# Side-chain swaps in an antibody Fv designed against RelE/StbE

An aspartate on a short helical turn is the most distinctive residue of this site on the mRNA interferase RelE/StbE from Bacillaceae. Around it lie more acidic side chains, a loop tyrosine and a hydrophobic strand surface.

Target sequence: MTSNYRVIIEKKAEKFIKKQDVIRKKQIMKVIEQLQVDPYRVGNVKPVKGSDFETYRYRLGDFRLIYRIHNDELLILVLDIGPRGSIYK

Starting Fv: VH: EVQLQQSGAELVKPGASVKLSCTASGFTFPGFYIHWVKQRPEQGLEWIGRINMFTGRTKYDPKFQGKATITADTSSNAAYLQLSSLTSEDTAVYFCARRPRGFAYWGQGTLVTVSS VL: DIVLTQSPASLAVSLGQRATISCRASESVTGRYYDTLHWYQQKPGQPPKLLIYRVSNLASGIPTRFSGSGSRTDFTLTINPVEADDVATYYCQQTLYGRSAFGGGTKLEIK

Co-folded model of the target and the binder:
């Protein structure tokens, strides 16, 4: 699989990922790999309003992953990940 | 090999509308914006807006809200710029452009002349 | 809205000398994850041509006599040495927030 996008994981999201068990870490990394190949062909997403850049919420079981696409830079930002209620603010 | 091919020059009357096209070819990856840029004779560059070619989502400079409408047709890999209620101030060359790495790719430009 | 102010509006430079073009932004255009300031050359009847992207990166096929520098609000395009083919208008551009603005342009002539 050719990766078309680079990814930056924000510190908040990185801290959350580090606390997860091995199975959960692999699940999160698999989602990130899918985003790197083609972020527009990934299921389980809803758009998030209020940004100059396309922003989406991915559902991963009880967790939500917030990512933003800087398409002109071929860059995906993983802004936040956590339990559903913890990322609504 | 990468090309943005624009439609031909337009001569139109004040108050009319015009729709310009920009067809992209030779790109090897999904997902990109097409940007539109205006240049009046002997003047600088003005960014009009952009469209995501896959989602159809647009962003405009506030100056062009209500004047410009950007659309896309993914089956033909084309973007369109519609200009409404034309006046002499709309006489310009209109470019389409694409990233990555700044606007590395530009169309040849389309001259629109608004004349009574 | 971020306004880009270029100076000078025009300049005349002898062949073989250095040309320096300034671009000043009304607020910082250094993004959190990448720089957003770019430079273009435009000759009459042609579309703009990318020279420098993200402040200091040379675009494909552009000679090393072109260089860019700066940060936040103050940026410089340098052409050294100036050659006859460099007669053109030069524009800076910022792309912060997924939108774009161009500077007013600087016309370079050979004296």
């Amino acid at each position: 699989m050719t990766s078309n996008y680079r990814v930056i994981i924000e510190k908040k999201a990185e801290k959350f990922i580090k606390k997860q068990d091995v199975i959960r870490k692999k699940q999160i990394m698999k989602v990130i790999e899918q985003l790197q190949v083609d972020p527009y062909r990934v299921g389980n997403v809803k758009p998030v309003k209020g940004s100059d850049f396309e922003t989406y919420r991915y559902r991963l079981g009880d967790f939500r992953l917030i990512y933003r696409i800087h398409n002109d830079e071929l860059l995906i930002l993983v802004l936040d990940i956590g339990p559903r209620g913890s990322i609504y603010k | 090999e990468v090309q943005l091919q624009q439609s031909g020059a337009e001569l139109v009357k004040p108050g009319a509308s015009v729709k310009l096209s920009c067809t992209a070819s030779g790109f090897t990856f999904p997902g990109f914006y097409i940007h539109w840029v205006k240049q009046r004779p002997e003047q600088g560059l003005e960014w009009i807006g952009r469209i995501n070619m896959f989602t159809g989502r647009t962003k405009y400079d506030p100056k062009f809200q209500g004047k410009a409408t950007i659309t896309a047709d993914t089956s033909s890999n084309a973007a369109y710029l519609q200009l409404s209620s034309l006046t002499s101030e709309d006489t310009a060359v209109y470019f389409c452009a694409r990233r990555p790495r700044g606007f590395a790719y530009w169309g040849q430009g389309t001259l629109v002349t608004v004349s009574s | 809205d971020i306004v880009l102010t270029q100076s000078p509006a025009s300049l005349a430079v002898s062949l073989g000398q250095r040309a320096t073009i300034s671009c000043r932004a009304s607020e910082s255009v250094t993004g959190r994850y990448y720089d957003t300031l770019h430079w273009y050359q435009q000759k009459p009847g042609q579309p703009p041509k990318l020279l420098i992207y993200r402040v200091s990166n040379l675009a494909s096929g552009i000679p090393t006599r072109f260089s860019g520098s700066g940060s936040r609000t103050d940026f410089t395009l340098t052409i050294n040495p100036v050659e006859a083919d460099d007669v053109a208008t030069y524009y800076c551009q910022q792309t912060l927030y997924g939108r774009s603005a161009f500077g007013g342009g600087t016309k370079l002539e050979i004296k």

All structures and effects on binding here are a prediction model's estimates, presumably reasonable but never measured. Numbering is sequential along each chain. Binder residues are marked VH or VL, and unmarked residues belong to the target.

In the starting model, that aspartate, D72, meets VH Y33, VH H35 and VH R99. CDR-H2 covers Y40, D52 and E54, while CDR-L1 lies across the strands and reaches E10. Each mutant is made from and compared with the parent, the best design so far.

(1) VH G31->M + VH N52->P is predicted to weaken binding greatly. In the parent, the VH G31 backbone hydrogen-bonds to N71, and VH N52 to Y40 and E54. The mutant cannot be placed reliably. Proline lacks the asparagine's amide and may distort CDR-H2, though either swap could be responsible.

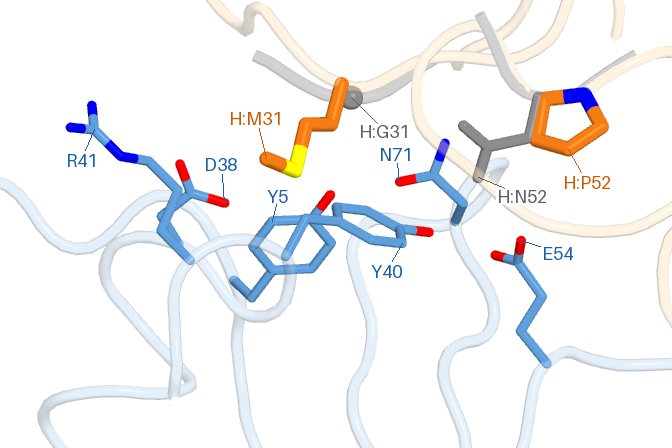
VH G31->M + VH N52->P on the parent's pose, with old side chains gray, new ones orange and target residues, including Y40, E54 and N71, blue. The close-ups each come from a single predicted structure, whose polar contacts are dashed; a bond that most other predictions lack is treated as absent in the text.

(2) VH F32->A + VL R32->L + VL G98->A underperforms in silico. The Fv docks differently: VL L32 cannot keep the arginine's salt bridge to E10, and instead rests on H70 and L75 with a backbone hydrogen bond to E73. VH position 32 moves from grazing N71 to touching Y40, and VL position 98 loses a faint contact with F53. The missing charge pair may contribute.

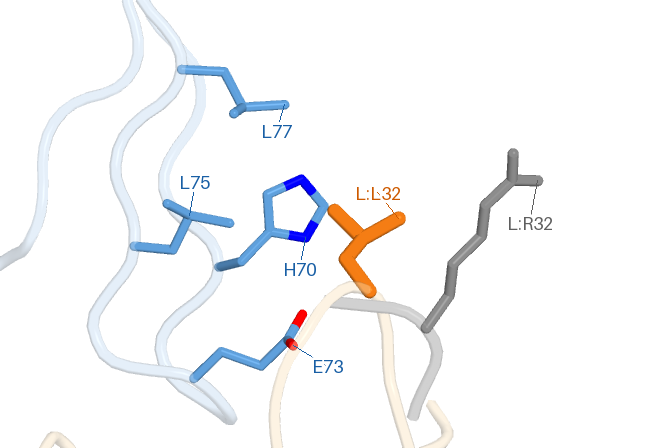
VL R32->L near H70, E73 and L75, with the parent laid onto the new pose.

(3) VH R99->Y + VL Y34->R is predicted to be deleterious. VH R99 in CDR-H3 pairs with E73 and bonds to the D72 backbone, whereas the tyrosine, in an altered pose, only lies against N71. VL R34 gives up the hydrogen bond to H70 for backbone bonds to N4, E73 and L74, but brings its positive charge near R6. The new contacts apparently do not repay the losses.

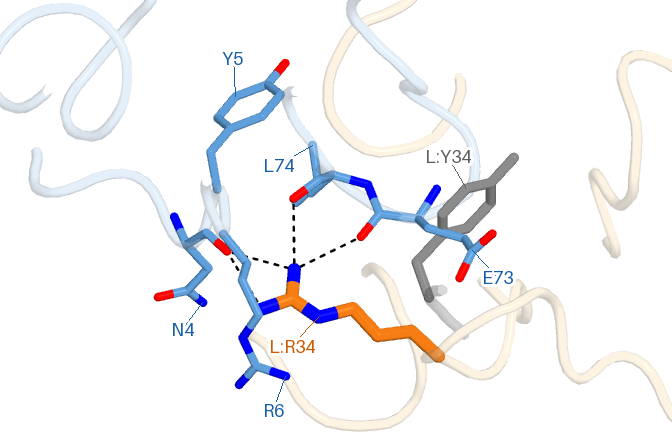
VL Y34->R near N4, R6, E73 and L74, with the parent laid onto the new pose.

(4) VH Y33->F + VH R50->E underperforms severely in silico. The parent's VH Y33 sits against N71 and D72, and VH R50 hydrogen-bonds to the D52 backbone. No dependable pose emerges for the mutant. A glutamate facing this acidic loop is plausibly repelled, although the lost tyrosine hydroxyl may also matter.

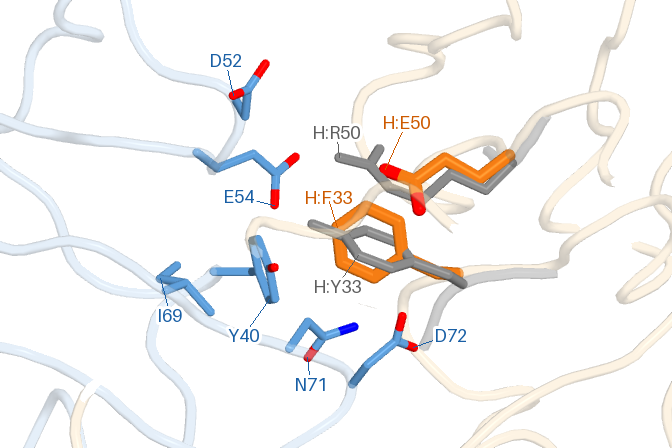
VH Y33->F + VH R50->E on the parent's pose, near D52, E54, N71 and D72.

(5) VH F32->Y + VH Y33->D + VL Y97->G is predicted to be strongly deleterious. The parent's rings respectively brush N71, cover N71 and D72, and lean on D52. The mutant's placement is uncertain, but removing aromatic surface while setting a carboxylate beside D72 is a likely liability.

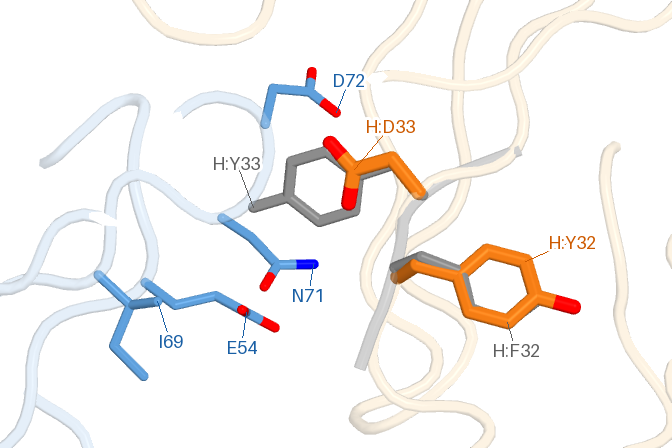
VH F32->Y + VH Y33->D on the parent's pose, near E54, N71 and D72.

(6) For VH F32->L + VL R32->K + VL Y97->E, the prediction is much weaker binding. The model settles on no clear complex. Lysine could in principle preserve the salt bridge to E10, and VH F32 only grazes N71. Suspicion therefore falls on the glutamate, which replaces a CDR-L3 ring lying against acidic D52.

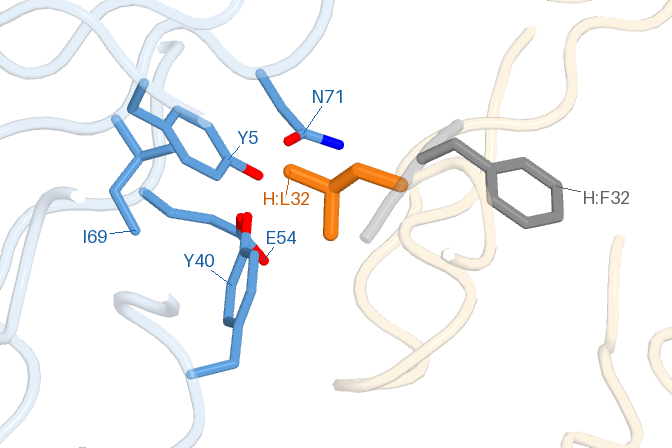
VH F32->L on the parent's pose, near Y40, I69 and N71.

(7) VH F32->Y + VL Y34->F is predicted to weaken binding. VL F34 still touches E73 and L75 but has no hydroxyl to bond with H70, while VH Y32 now meets Y40 instead of skimming N71. Hydrogen bonds also disappear from VH G31 to N71, VH R50 to D52 and VH T55 to E54, suggesting that even conservative swaps can unsettle the wider polar network.

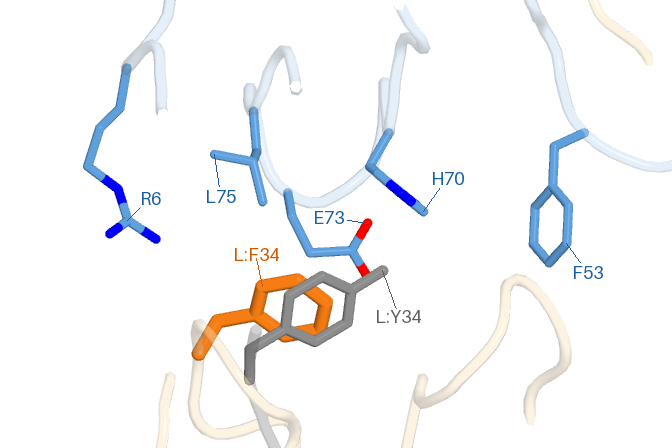
VL Y34->F beside H70, E73 and L75.

(8) VH T55->A + VH R57->G + VL Y33->G underperforms by a wide margin in silico. In the parent, VH T55 touches Y40 and bonds to E54, VH R57 lies along E54, and VL Y33 covers I8 and L77 while bonding to E10. Trimming these side chains probably removes support from both chains at once, and no reliable pose remains.

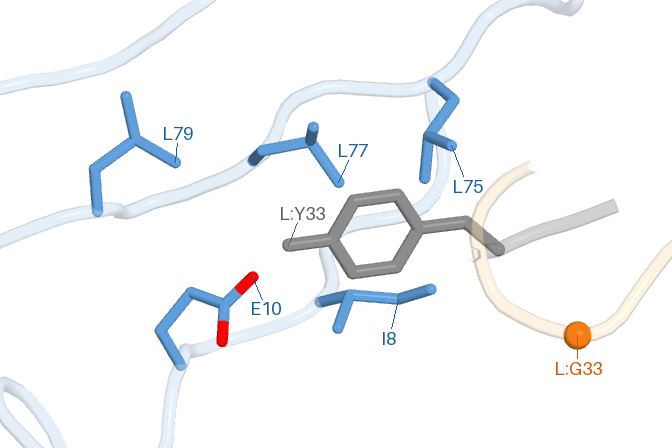
VL Y33->G on the parent's pose, near I8, E10 and L77.

(9) VH P30->G + VL Y97->H is predicted to be highly deleterious. VH P30 has no persistent target contact, VL Y97 rests on D52, and the mutant's docking is unresolved. Glycine may loosen CDR-H1, but the contacts alone do not explain so large an effect.

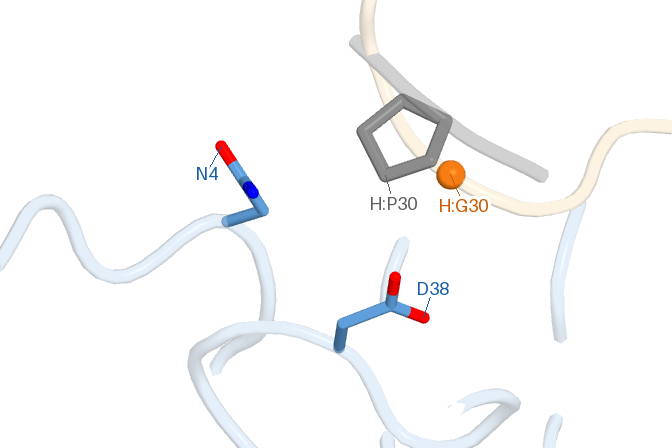
VH P30->G on the parent's pose, near N4 and D38.

(10) VH F54->Y + VL R32->K is predicted to strengthen binding, and this mutant becomes the parent. VH Y54 lies against Y40 as the phenylalanine does, and VL K32 retains the salt bridge to E10. Both swaps preserve the chemistry their partners suit, though the unchanged contacts do not reveal the source of the gain. The lysine now seems unlikely to explain mutant 6 by itself.

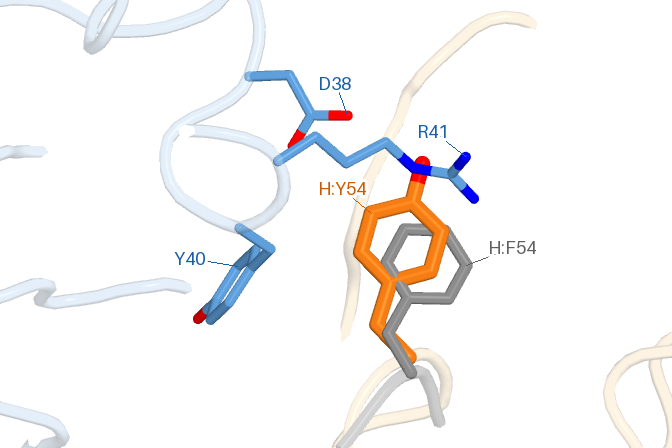
VH F54->Y beside D38, Y40 and R41.

(11) VH P30->A + VL Y34->P + VL Y97->F is predicted to weaken binding sharply. In this parent, VH P30 touches N4, VL Y97 skims D52 and F53, and VL Y34 bonds to H70 while covering E73 and L75. The mutant has no trustworthy pose. Proline at VL position 34 is the likeliest cause, since it removes both ring and hydroxyl and constrains the backbone.

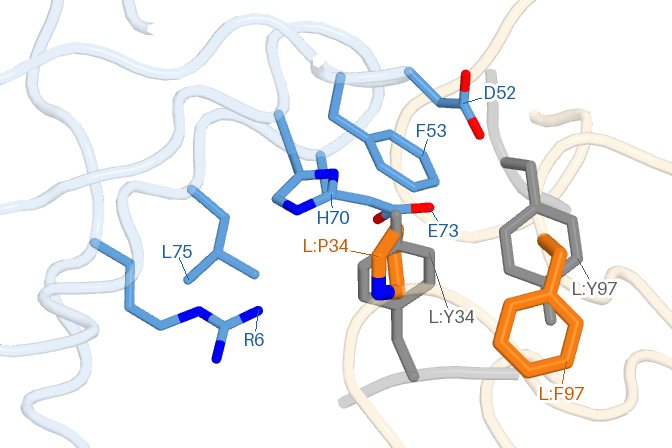
VL Y34->P + VL Y97->F, shown with D52, F53, H70, E73 and L75.

(12) VH P100->V outperforms the parent in silico and is carried forward. Both residues contact L74 from CDR-H3, but valine may fit the leucine better or free the loop's backbone. Elsewhere, VL R99 gains a salt bridge to D52 and VL Y97 settles against the same aspartate. The benefit comes despite VL R54 approaching the like-charged R6.

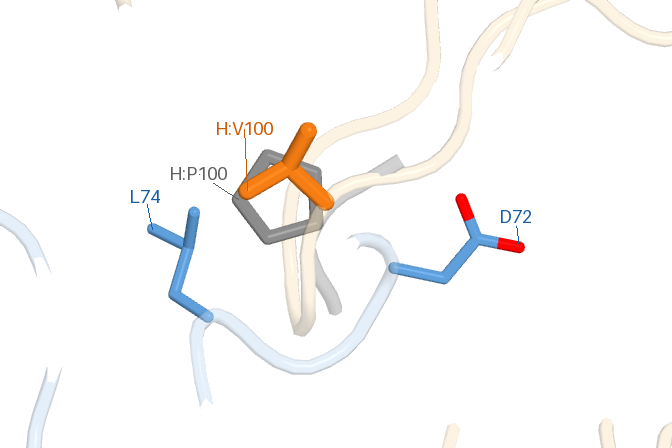
VH P100->V beside D72 and L74.

(13) VL R54->Y + VL Y97->E is predicted to be very deleterious. Tyrosine in CDR-L2 removes the positive charge near R6 but forfeits the salt bridge to E73, and only grazes D72 and E73. VL E97 loses the contact with D52. The pose shifts, adding contacts at D52, F53 and L75 but breaking the hydrogen bonds from VH H35 to D72 and VH N52 to Y40. A less positive binder plausibly suits this acidic site poorly.

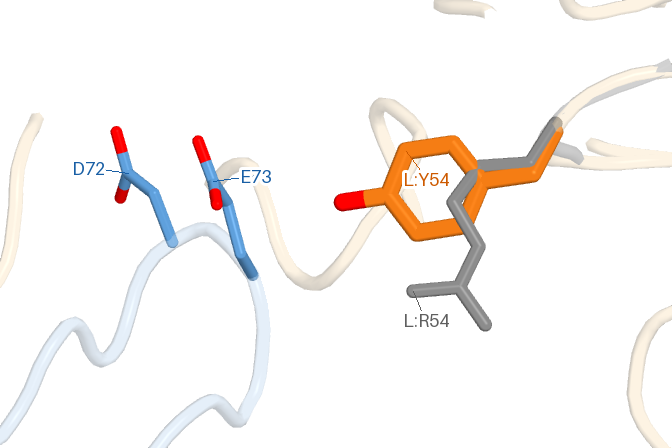
VL R54->Y near D72 and E73, with the parent laid onto the new pose.

(14) VH F29->Q + VH Y33->N + VH R101->L is predicted to be beneficial, and all three swaps pass into the parent. VH Q29 reaches L74, where the phenylalanine has no lasting contact. VH N33 exchanges packing against N71 and D72 for a hydrogen bond to D72, a natural role for an amide. VH L101 stays against E73 but loses a backbone bond to D72. Meanwhile, VH R57 gains a bond to the F53 backbone and VL Y97 leaves D52. No single swap can be credited.

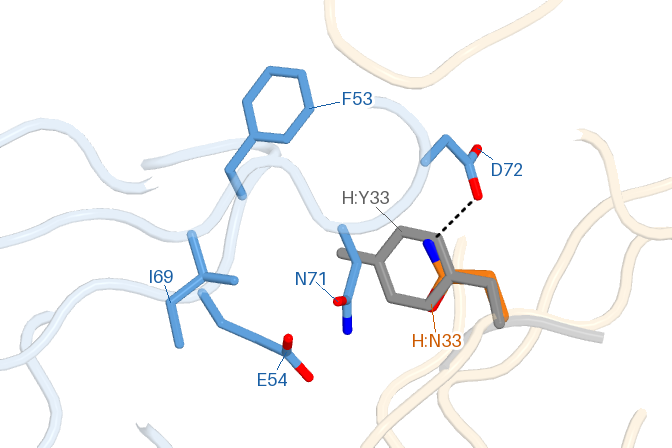
VH Y33->N beside F53, N71 and D72.

(15) VL T30->D underperforms markedly in silico. Neither residue holds a contact with the target from this CDR-L1 position, and the only addition is VL Y97 against F53. The contacts do not explain the loss, although longer-range repulsion from the acidic site is possible.

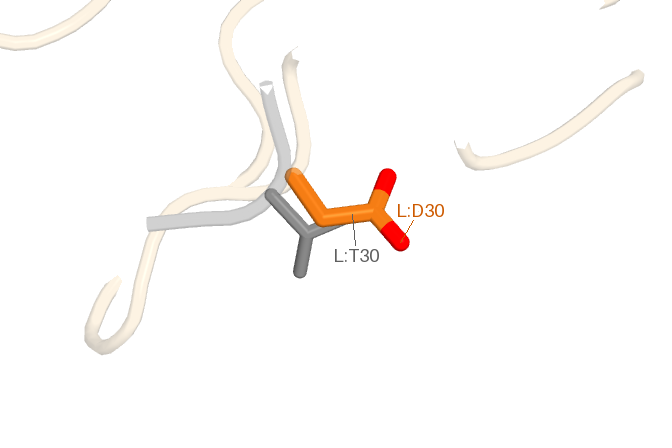
VL T30->D, with no target residue close enough to be drawn.

(16) With VH G31->L + VH R57->I + VL Y34->N, binding is predicted to weaken greatly. The parent uses these positions for hydrogen bonds to N71, to the S51 and F53 backbones, and to H70, respectively. The mutant cannot be docked with confidence. Isoleucine cannot donate the arginine's bonds, asparagine probably covers L75 poorly, and leucine may crowd the glycine's position.

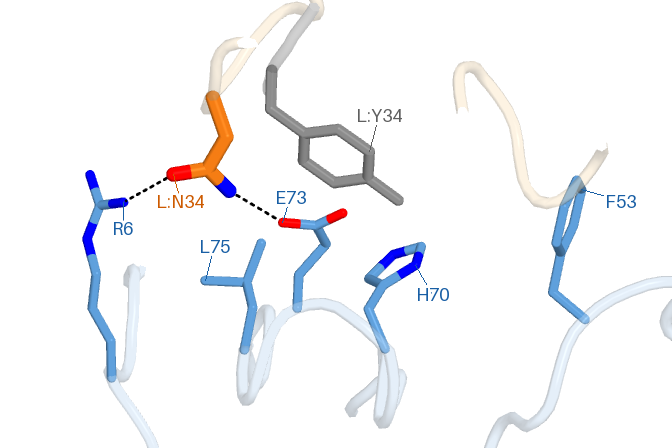
VL Y34->N, shown with H70, E73 and L75.

(17) VH Q29->S + VH R57->M + VH R99->G is predicted to be strongly deleterious. VH S29 trades contact with L74 for a hydrogen bond to D38. VH M57 lets go of S51, F53 and E54, and VH G99 loses the salt bridge to E73. In the shifted pose, VH N52 and VH T55 lose their hold on Y40. New VL contacts with the E73 backbone and F53 apparently cannot compensate for the missing arginines.

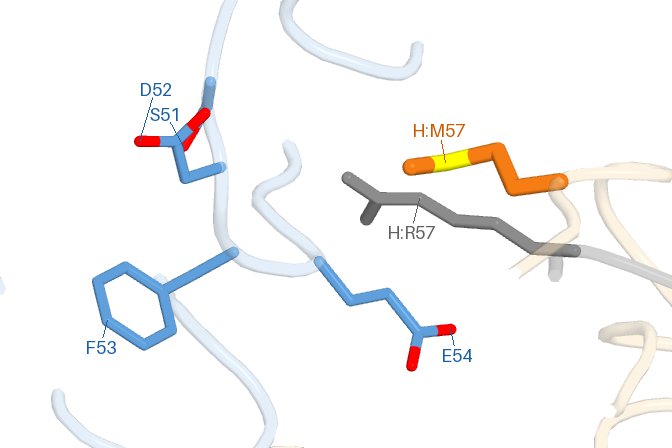
VH R57->M, shown with S51, D52, F53 and E54.

Mutant 14 is the best design overall. It carries VH F29->Q + VH Y33->N + VH F54->Y + VH P100->V + VH R101->L + VL R32->K, far outperforms the start in silico and has a confidently predicted interface.

Final Fv: VH: EVQLQQSGAELVKPGASVKLSCTASGFTQPGFNIHWVKQRPEQGLEWIGRINMYTGRTKYDPKFQGKATITADTSSNAAYLQLSSLTSEDTAVYFCARRVLGFAYWGQGTLVTVSS VL: DIVLTQSPASLAVSLGQRATISCRASESVTGKYYDTLHWYQQKPGQPPKLLIYRVSNLASGIPTRFSGSGSRTDFTLTINPVEADDVATYYCQQTLYGRSAFGGGTKLEIK

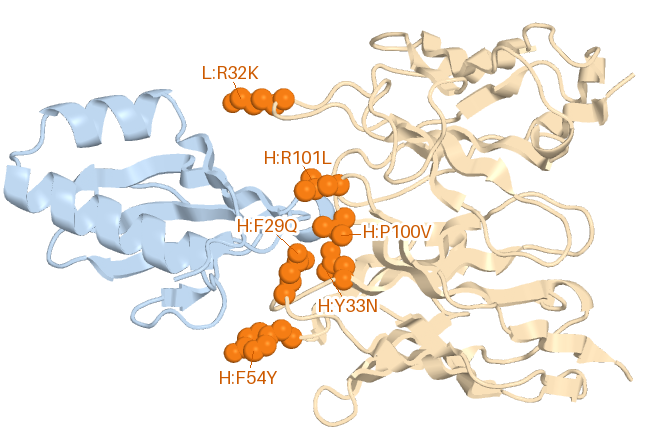
The final complex, with the target pale blue, the binder pale orange and side chains that differ from the start as orange spheres.

The predictions favor a binder that meets this target's acids with positive charges and hydrogen-bond donors. D72 takes hydrogen bonds from VH N33 and VH H35 and a salt bridge from VH R98. E73 pairs with VH R99 and VL R54, D52 with VH K59 and VL R99, and E10 with VL K32. VH N52 and VH T55 supply small polar groups around Y40 and E54, while VH R50 and VH R57 bond to the backbone from S51 to F53.

Around this polar core, the predictions favor tyrosines that both pack and hydrogen-bond: VH Y54 at Y40, VL Y33 at I8, E10 and L77, and VL Y34 at H70 and L75. Valine at VH position 100, against L74, is the only swap predicted to help in isolation.

The changes to avoid are added acidic residues, loss of the positive charges facing E73 and E10, and replacement of VH G31, VH R57, VL Y34 or VL Y97. Most of these occur only alongside other swaps, so the overall pattern is firmer than the case for any single position.